The binder covers a patch of a Clostridiaceae histidine kinase where a helix runs beside a strand, with a loop at either end of the strand. The starting design is a 64-residue minibinder with two helices. Both the complexes and the binding outcomes described here come from computer modeling, not from measurement.

Target sequence: MESGRFSMNVTEVDLNEVIRASIVKFETKINDKKLRVDISLDSEHQYVAADRDRLIQVVTNLLDNAVKHSPAEGHVEVSTKVKGKKVTVAIYNDGMPISDADLKNIWSRFYKADRSRTQKESTGLGLPIVRNILSQLGENVWVENRETGVVFQFTLSKT

Starting binder sequence: DFFFFTSSNREFQRALQLRLILRRLLEEYKKRNGDDDDSEFVKTIRRGMEALDQLMRVHARVSQ

Computed backbone of the complex, before any changes:
Amino acid sequence: MESGRFSMNVTEVDLNEVIRASIVKFETKINDKKLRVDISLDSEHQYVAADRDRLIQVVTNLLDNAVKHSPAEGHVEVSTKVKGKKVTVAIYNDGMPISDADLKNIWSRFYKADRSRTQKESTGLGLPIVRNILSQLGENVWVENRETGVVFQFTLSKT
Amino acid sequence: DFFFFTSSNREFQRALQLRLILRRLLEEYKKRNGDDDDSEFVKTIRRGMEALDQLMRVHARVSQ
């Protein structure tokens, strides 16, 4: 009947299952950097309107970003907060703040904020894909510097 | 709003933390003793990691 160009299949998705399943995928990378991972979900289940595969893509791209940019033995935190009909997902990592220049450009296709010689498996496409998916769902994504790190946050709509 | 960890979320986090501890223990053992998969110590740790992996998958609903 009706669909966007990206053929989204919006259904009732358990956000908290998606988060937990996605974290499992990063166990080896978490172990290799000796990261401390904390998970603060608002309930056992949190049902949202989303395309399950696209939501998995959002969560895994943001987790990959958080793990990649965390220092060894750093802290990563995944949390949710319910406010009214919205759920905000926050993915925090320890690390250096994002510069003003990078803040302007991190959502741009092919932009790479890290100018270090370590550029493995980075295409500069993860964050633009996240923004694109969330925009098609009518949701928002943003980033904020914290005293000790960076947090990426996005919204979803409860069903 | 105040949120509470549920038993499923708490069990998932505990399993993850314990599994990471066991992986580190196994890595340290292999560093000191080489790759000895026949060791009862190694077998015991791997069985524990497997059990924790299954627990994590149940709470994550990963169909793998």

Each round changes the incumbent, the best design so far, and is judged against it. Substitutions are always in the binder.

## Round 1

What happens when L changes to D at position 16, in the first helix?

Result: Predicted affinity decreases sharply. The binder's L16 rests against the target's V37, and the variant finds no reliable binding position. Aspartate probably pays heavily for bringing a charge, which prefers water, onto a nonpolar surface. The starting design remains the incumbent.

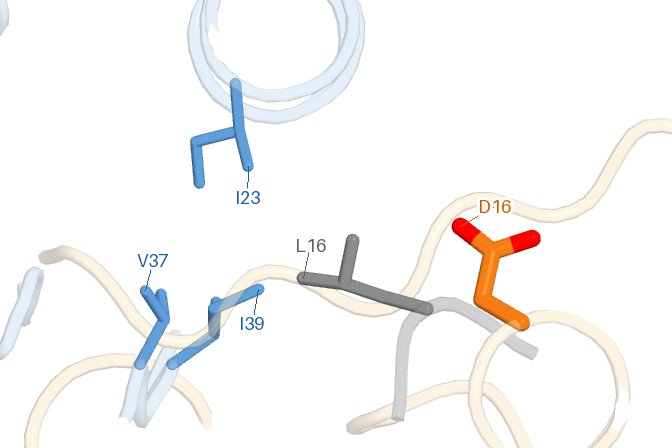
L to D at position 16, overlaid on the earlier pose near target I23, V37 and I39, with the old side chain gray, the new one orange and target residues blue. These views use one predicted model apiece and draw its polar contacts as dashes; the text follows the consensus of the predictions, so the two can differ.

## Round 2

How does F to Y at position 12, in the first helix, affect binding?

Result: The variant is expected to be a much weaker binder and is dropped. Binder F12 nestles among target R20, I23, V24 and I39; with tyrosine, the model cannot place the binder with confidence. Only a hydroxyl is added, which suggests that this largely hydrophobic site tolerates little change in shape or polarity.

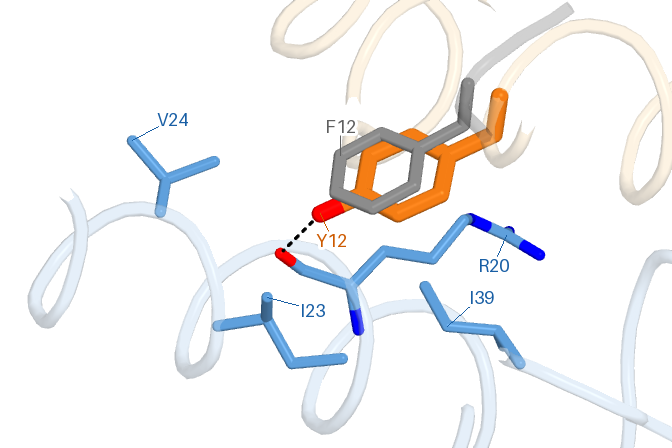
F to Y at position 12, with target R20, I23, V24 and I39.

## Round 3

What follows from R to P at position 19, midway along the first helix?

Result: Predicted affinity drops steeply, so the incumbent stands. Binder R19 lies against target E27 and forms a salt bridge with it, whereas the variant has no dependable pose. Proline removes that pairing, but it also lacks the backbone NH needed within a helix, so distortion of the helix is a likely cause.

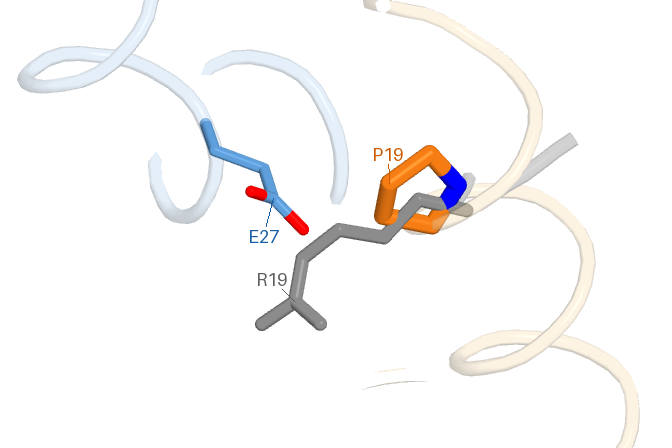
R to P at position 19, overlaid on the earlier pose beside target E27.

## Round 4

What does S to K at position 8, near the start of the first helix, do?

Result: Predicted affinity is essentially unchanged. Binder S8 touches target E44. Lysine keeps that contact and reaches target R20 too, but brings two positive charges close together. The extra contact and the repulsion may cancel. Serine stays.

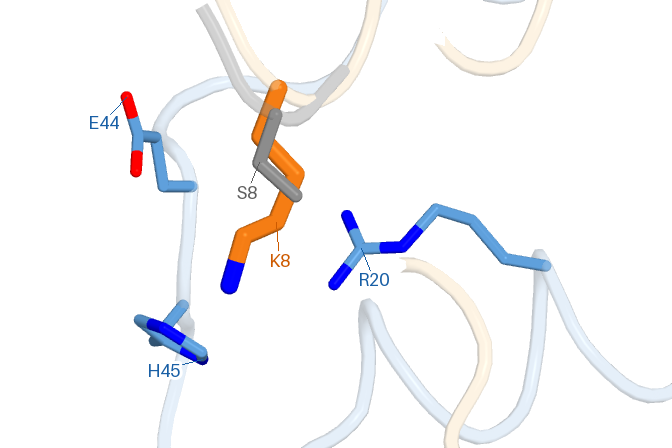
S to K at position 8, with target R20, E44 and H45.

## Round 5

How does S to P at position 8 compare?

Result: This variant is expected to be a much stronger binder and becomes the incumbent. Proline only grazes target R20 and E44, but its neighbors engage: binder S7 and the backbone of binder N9 gain hydrogen bonds to target E44, and N9 also packs against it. Binder L16 and R61 loosen their contacts with target V37 and E17, respectively. Proline is often comfortable at the start of a helix, and its rigidity may hold the neighboring residues in position.

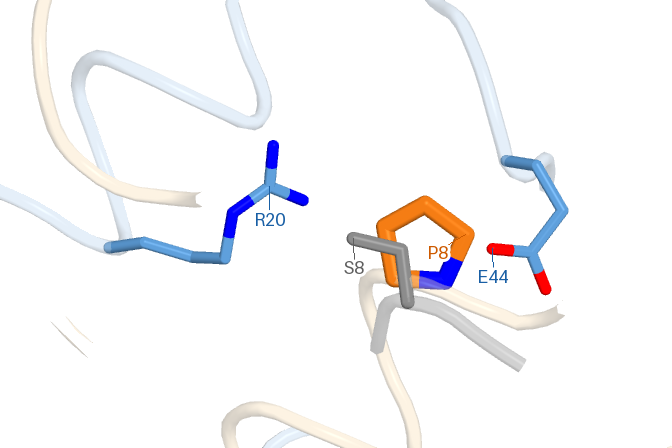
S to P at position 8, with target R20 and E44.

## Round 6

What is the effect of A to G at position 60, in the second helix, together with V to H at position 62, in the tail beyond it?

Result: Predicted affinity decreases, and neither substitution is kept. In the incumbent, A60 sits on target R20 and A21, and V62 on target V18 and R52. Glycine merely brushes target E17 and R20, and histidine only E17. Binder R23 gains contact with target E27, but the S7 hydrogen bond and the contact of F12 with target I23 are among the losses. Reduced nonpolar packing could explain the outcome, though the two substitutions cannot be separated.

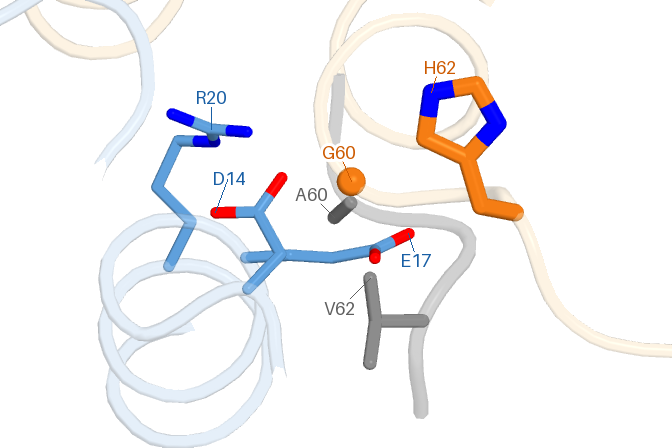
A to G at position 60 and V to H at position 62, with the old binder overlaid on the new pose near target D14, E17 and R20.

## Round 7

Does Q to R at position 17, in the first helix, alter binding?

Result: Predicted affinity holds about level, and glutamine stays. Binder Q17 hardly meets target V37 and D38, while arginine forms a salt bridge with D38. An exposed charge pair competes with water, which may be why it adds so little.

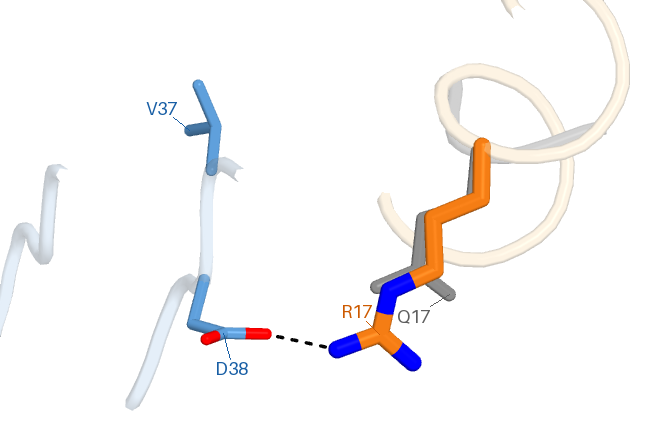
Q to R at position 17, with target V37 and D38.

## Round 8

How does the design respond to R to K at position 23, in the first helix?

Result: A weaker binder is expected, so arginine is retained. Binder R23 forms a salt bridge with target E27, hydrogen bonds to T28, and lies against T28 and N31. Lysine keeps only the N31 contact, and binder Q13 loses its packing against target I39. Positive charge alone seems insufficient: arginine's reach and broad hydrogen-bonding tip probably matter.

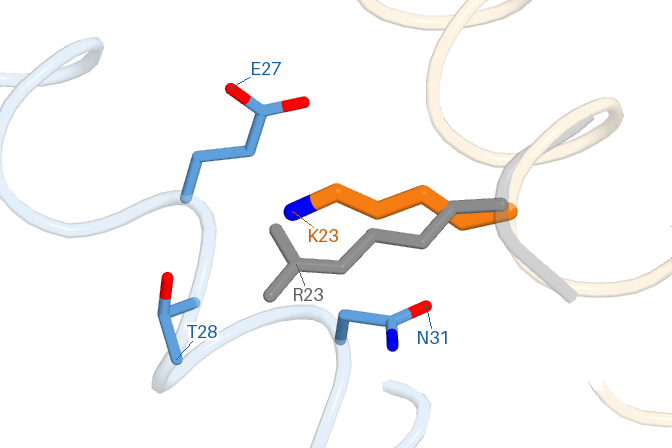
R to K at position 23, with target E27, T28 and N31.

## Round 9

What comes of pairing L to Y at position 16 with V to T at position 62?

Result: Predicted affinity decreases greatly, and the incumbent is unchanged. Binder L16 lightly touches target I23, V37 and I39. Tyrosine instead presses against target I23, E27 and I30 and hydrogen bonds to the I23 backbone. Threonine gives up target V18 and R52 for a faint contact with A21.

Meanwhile, binder N9, F12 and Q13 each lose an interaction, with target E44, I23 and I39 respectively. The bulky ring may be displacing its neighbors, although threonine could share the blame.

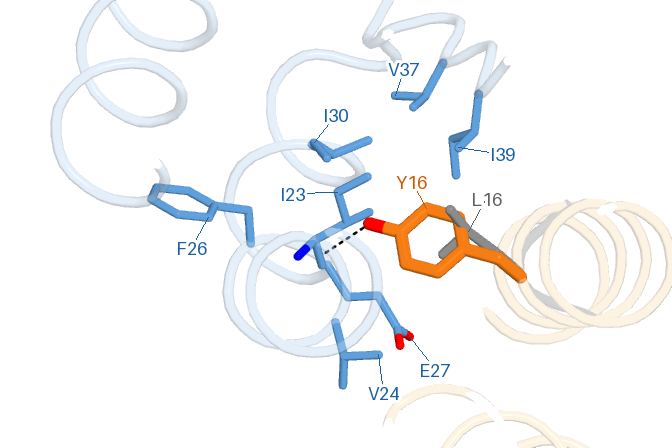
L to Y at position 16, with target I23, V24, F26, E27, I30, V37 and I39.

## Round 10

What happens with L to F at position 20, in the first helix?

Result: Predicted affinity increases, and this design takes over as the incumbent. Leucine lies against target I30 and N31; phenylalanine settles on target L35 and R36 as the pose shifts. Binder L16 now packs against target V37 and D38, and binder R19 trades its packing on target E27 for a hydrogen bond to N31. Binder R23 loses its bonds to target E27 and T28. The broad ring appears to favor a better fit along the strand, outweighing those losses.

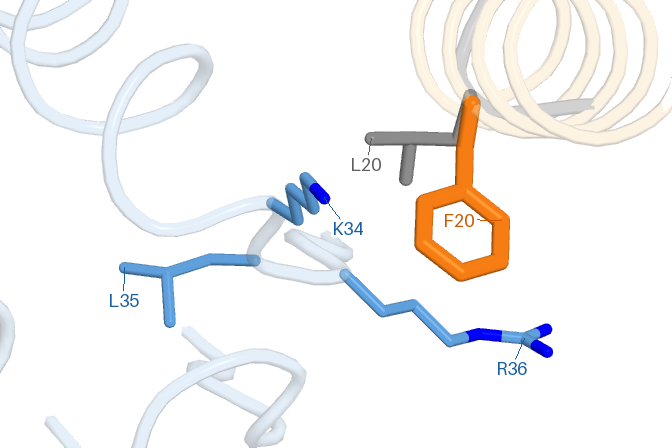
L to F at position 20, with the old binder overlaid on the new pose near target K34, L35 and R36.

## Round 11

In this pose, what does R to H at position 23 do?

Result: The variant is expected to bind more weakly and is set aside. Binder R23 now hydrogen bonds to target N31 and touches K34; histidine retains only the K34 contact. Binder N9 also lets go of target E44, and binder A60 of target A21. Like lysine, histidine seems unable to reproduce arginine's long-reaching hydrogen bonds.

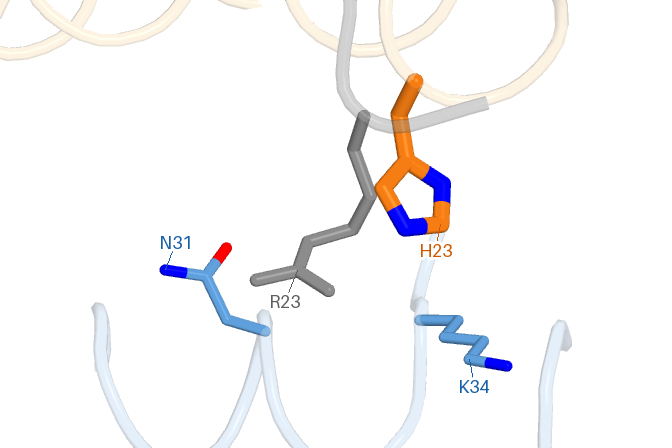
R to H at position 23, with target N31 and K34.

## Round 12

How does P to Q at position 8 fare alongside L to Y at position 16?

Result: There is a large decrease in predicted affinity, and both substitutions are discarded. Binder P8 skims target R20 and E44, and L16 rests on target V37 and D38, but the variant's placement is uncertain. Lost rigidity, crowding by tyrosine, or both could be responsible.

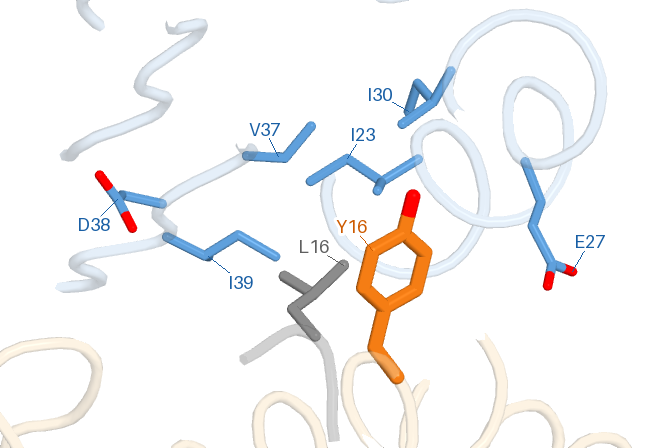
L to Y at position 16, with target I23, E27, I30, V37, D38 and I39.

## Round 13

What if N changes to L at position 9 and F to H at position 12, both in the first helix?

Result: A far weaker binder is expected, leaving the incumbent in place. Binder N9 hydrogen bonds to target R20 and the S43 backbone, and also contacts L41 and E44. Leucine's side chain cannot make such bonds, while histidine is smaller and more polar than the phenylalanine in the hydrophobic site. No convincing complex emerges, and either substitution might account for that.

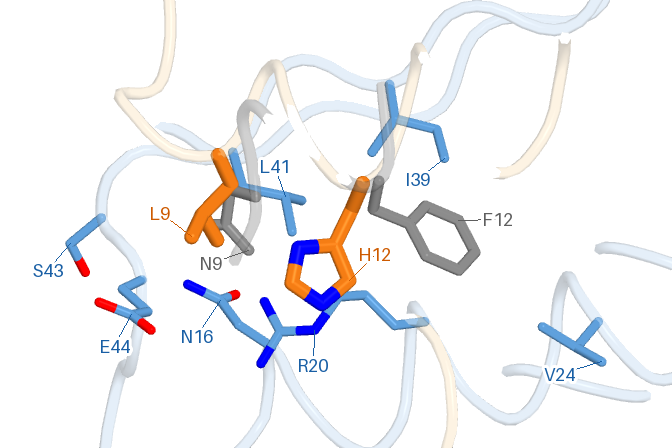
N to L at position 9 and F to H at position 12, with target N16, R20, V24, I39, L41, S43 and E44.

## Round 14

What results from F to L at position 12 combined with R to A at position 61, in the second helix?

Result: Predicted affinity falls a long way, and the pair is not adopted. The model finds no trustworthy pose. Binder R61 has only marginal contact with target E17, so suspicion falls mainly on position 12, though it is not tested alone here. Leucine is hydrophobic but may not fill the space among target R20, I23, V24 and I39.

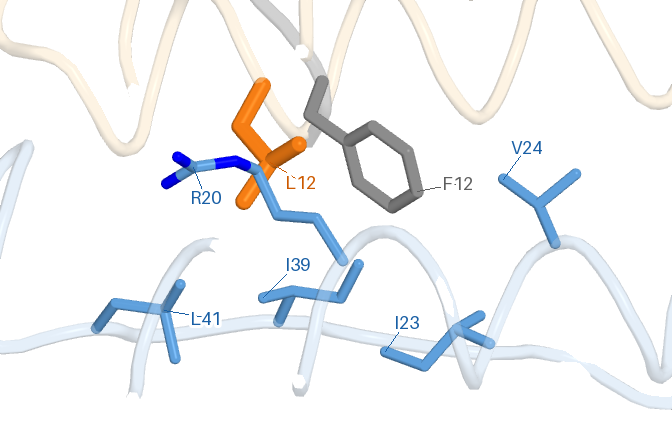
F to L at position 12, with target R20, I23, V24, I39 and L41.

## Round 15

What is the effect of P to K at position 8?

Result: The variant is expected to be a much weaker binder, so proline stays. Its light contact with target R20 and E44 gives way to a complex the model cannot settle. Lysine matched serine in round 4, but here it replaces proline, which does far better than serine. Losing that backbone constraint is a plausible explanation, perhaps compounded by repulsion from target R20.

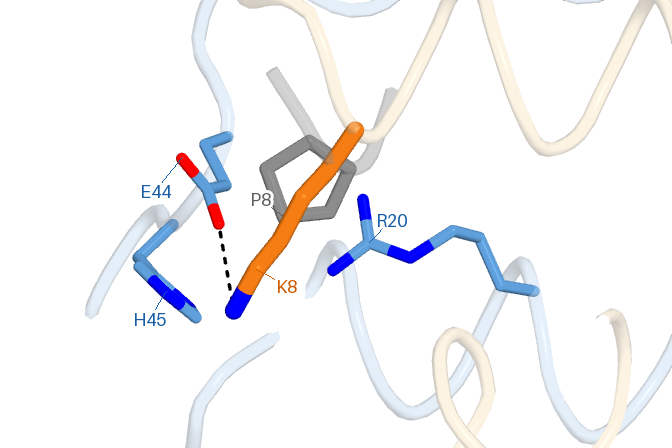
P to K at position 8, with target R20, E44 and H45.

## Round 16

How do N to D at position 9 and E to V at position 27, both in the first helix, change binding?

Result: Predicted affinity decreases steeply, and the incumbent holds. No reliable pose is found. Aspartate resembles asparagine in shape, but its side chain cannot donate a hydrogen bond to the target's S43 backbone, and it puts a negative charge near target E44. Valine removes the salt bridge between binder E27 and target K34. The share due to each is unknown.

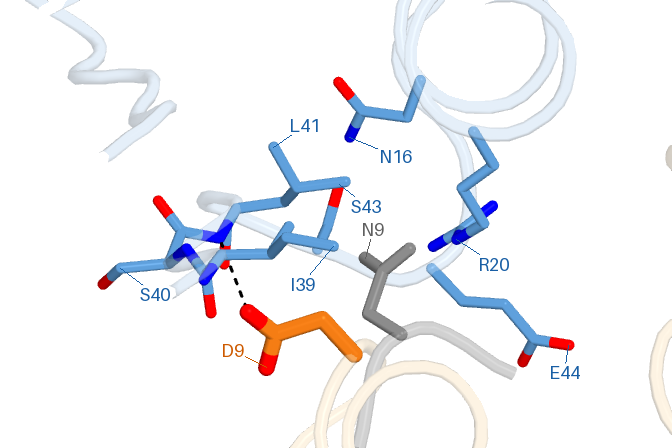
N to D at position 9, with target N16, R20, I39, S40, L41, S43 and E44.

## Round 17

What follows from R to L at position 19 together with H to A at position 59, in the second helix?

Result: Predicted affinity increases, making this the new incumbent. Binder R19's hydrogen bond to target N31 disappears, and leucine makes no lasting contact with the target. Alanine preserves histidine's backbone hydrogen bond to target R20.

Elsewhere, binder P8 closes on target R20, the backbone of binder V62 hydrogen bonds to that same arginine, and binder R57 meets target V24. Some contacts with target E44 and A21 are lost. Both new residues favor helices, which may help, but the contacts do not clearly explain the gain or assign it to either. Leucine's acceptability does suggest that proline's trouble in round 3 lay in the backbone.

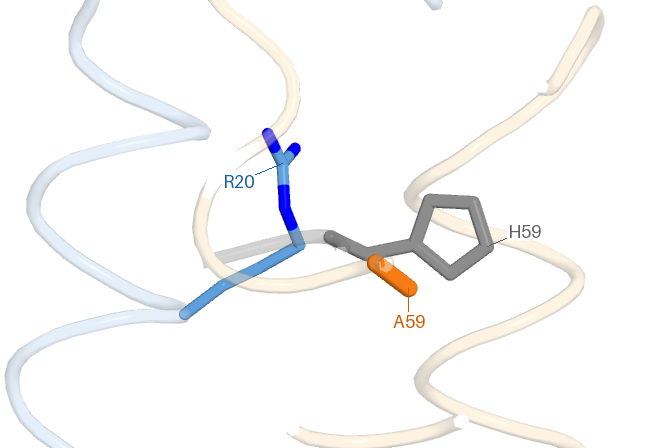
H to A at position 59, with target R20.

## The resulting design

The best design overall carries S to P at position 8, R to L at position 19, L to F at position 20 and H to A at position 59. Its modeled interface is confident, and it is expected to be a much stronger binder than the starting design.

Final binder sequence: DFFFFTSPNREFQRALQLLFILRRLLEEYKKRNGDDDDSEFVKTIRRGMEALDQLMRVAARVSQ

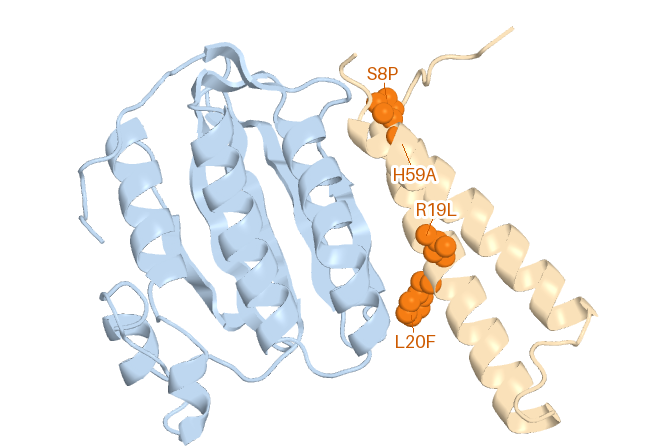
The whole final complex, with the target pale blue, the binder pale orange and the side chains that differ from the start as orange spheres.

## What this target wants

The predictions favor a first helix with a nonpolar center: binder F12 among target R20, I23, V24 and I39, a compact L16 on target V37, and an aromatic F20 on target L35 and R36. At the start of that helix they favor a rigid proline at position 8, followed by asparagine, which hydrogen bonds to target R20 and the S43–E44 backbone. The evidence for N9 comes from its contacts and from paired substitutions only.

Farther along, arginine is preferred at position 23, where it reaches target N31. Binder Q13 bonds to target D38 and the I39 backbone, and binder E27 pairs with target K34, though neither is tested alone. From the second helix and tail, binder A59, A60 and V62 gather around target R20, while binder R57 pairs with target E27.

The predictions argue against replacing F12, placing a negative charge or a bulky ring at position 16, swapping R23 for lysine or histidine, or putting proline in the middle of the first helix. An added contact or salt bridge does not guarantee higher predicted affinity; it appears to matter more that the rest of the interface stays well seated.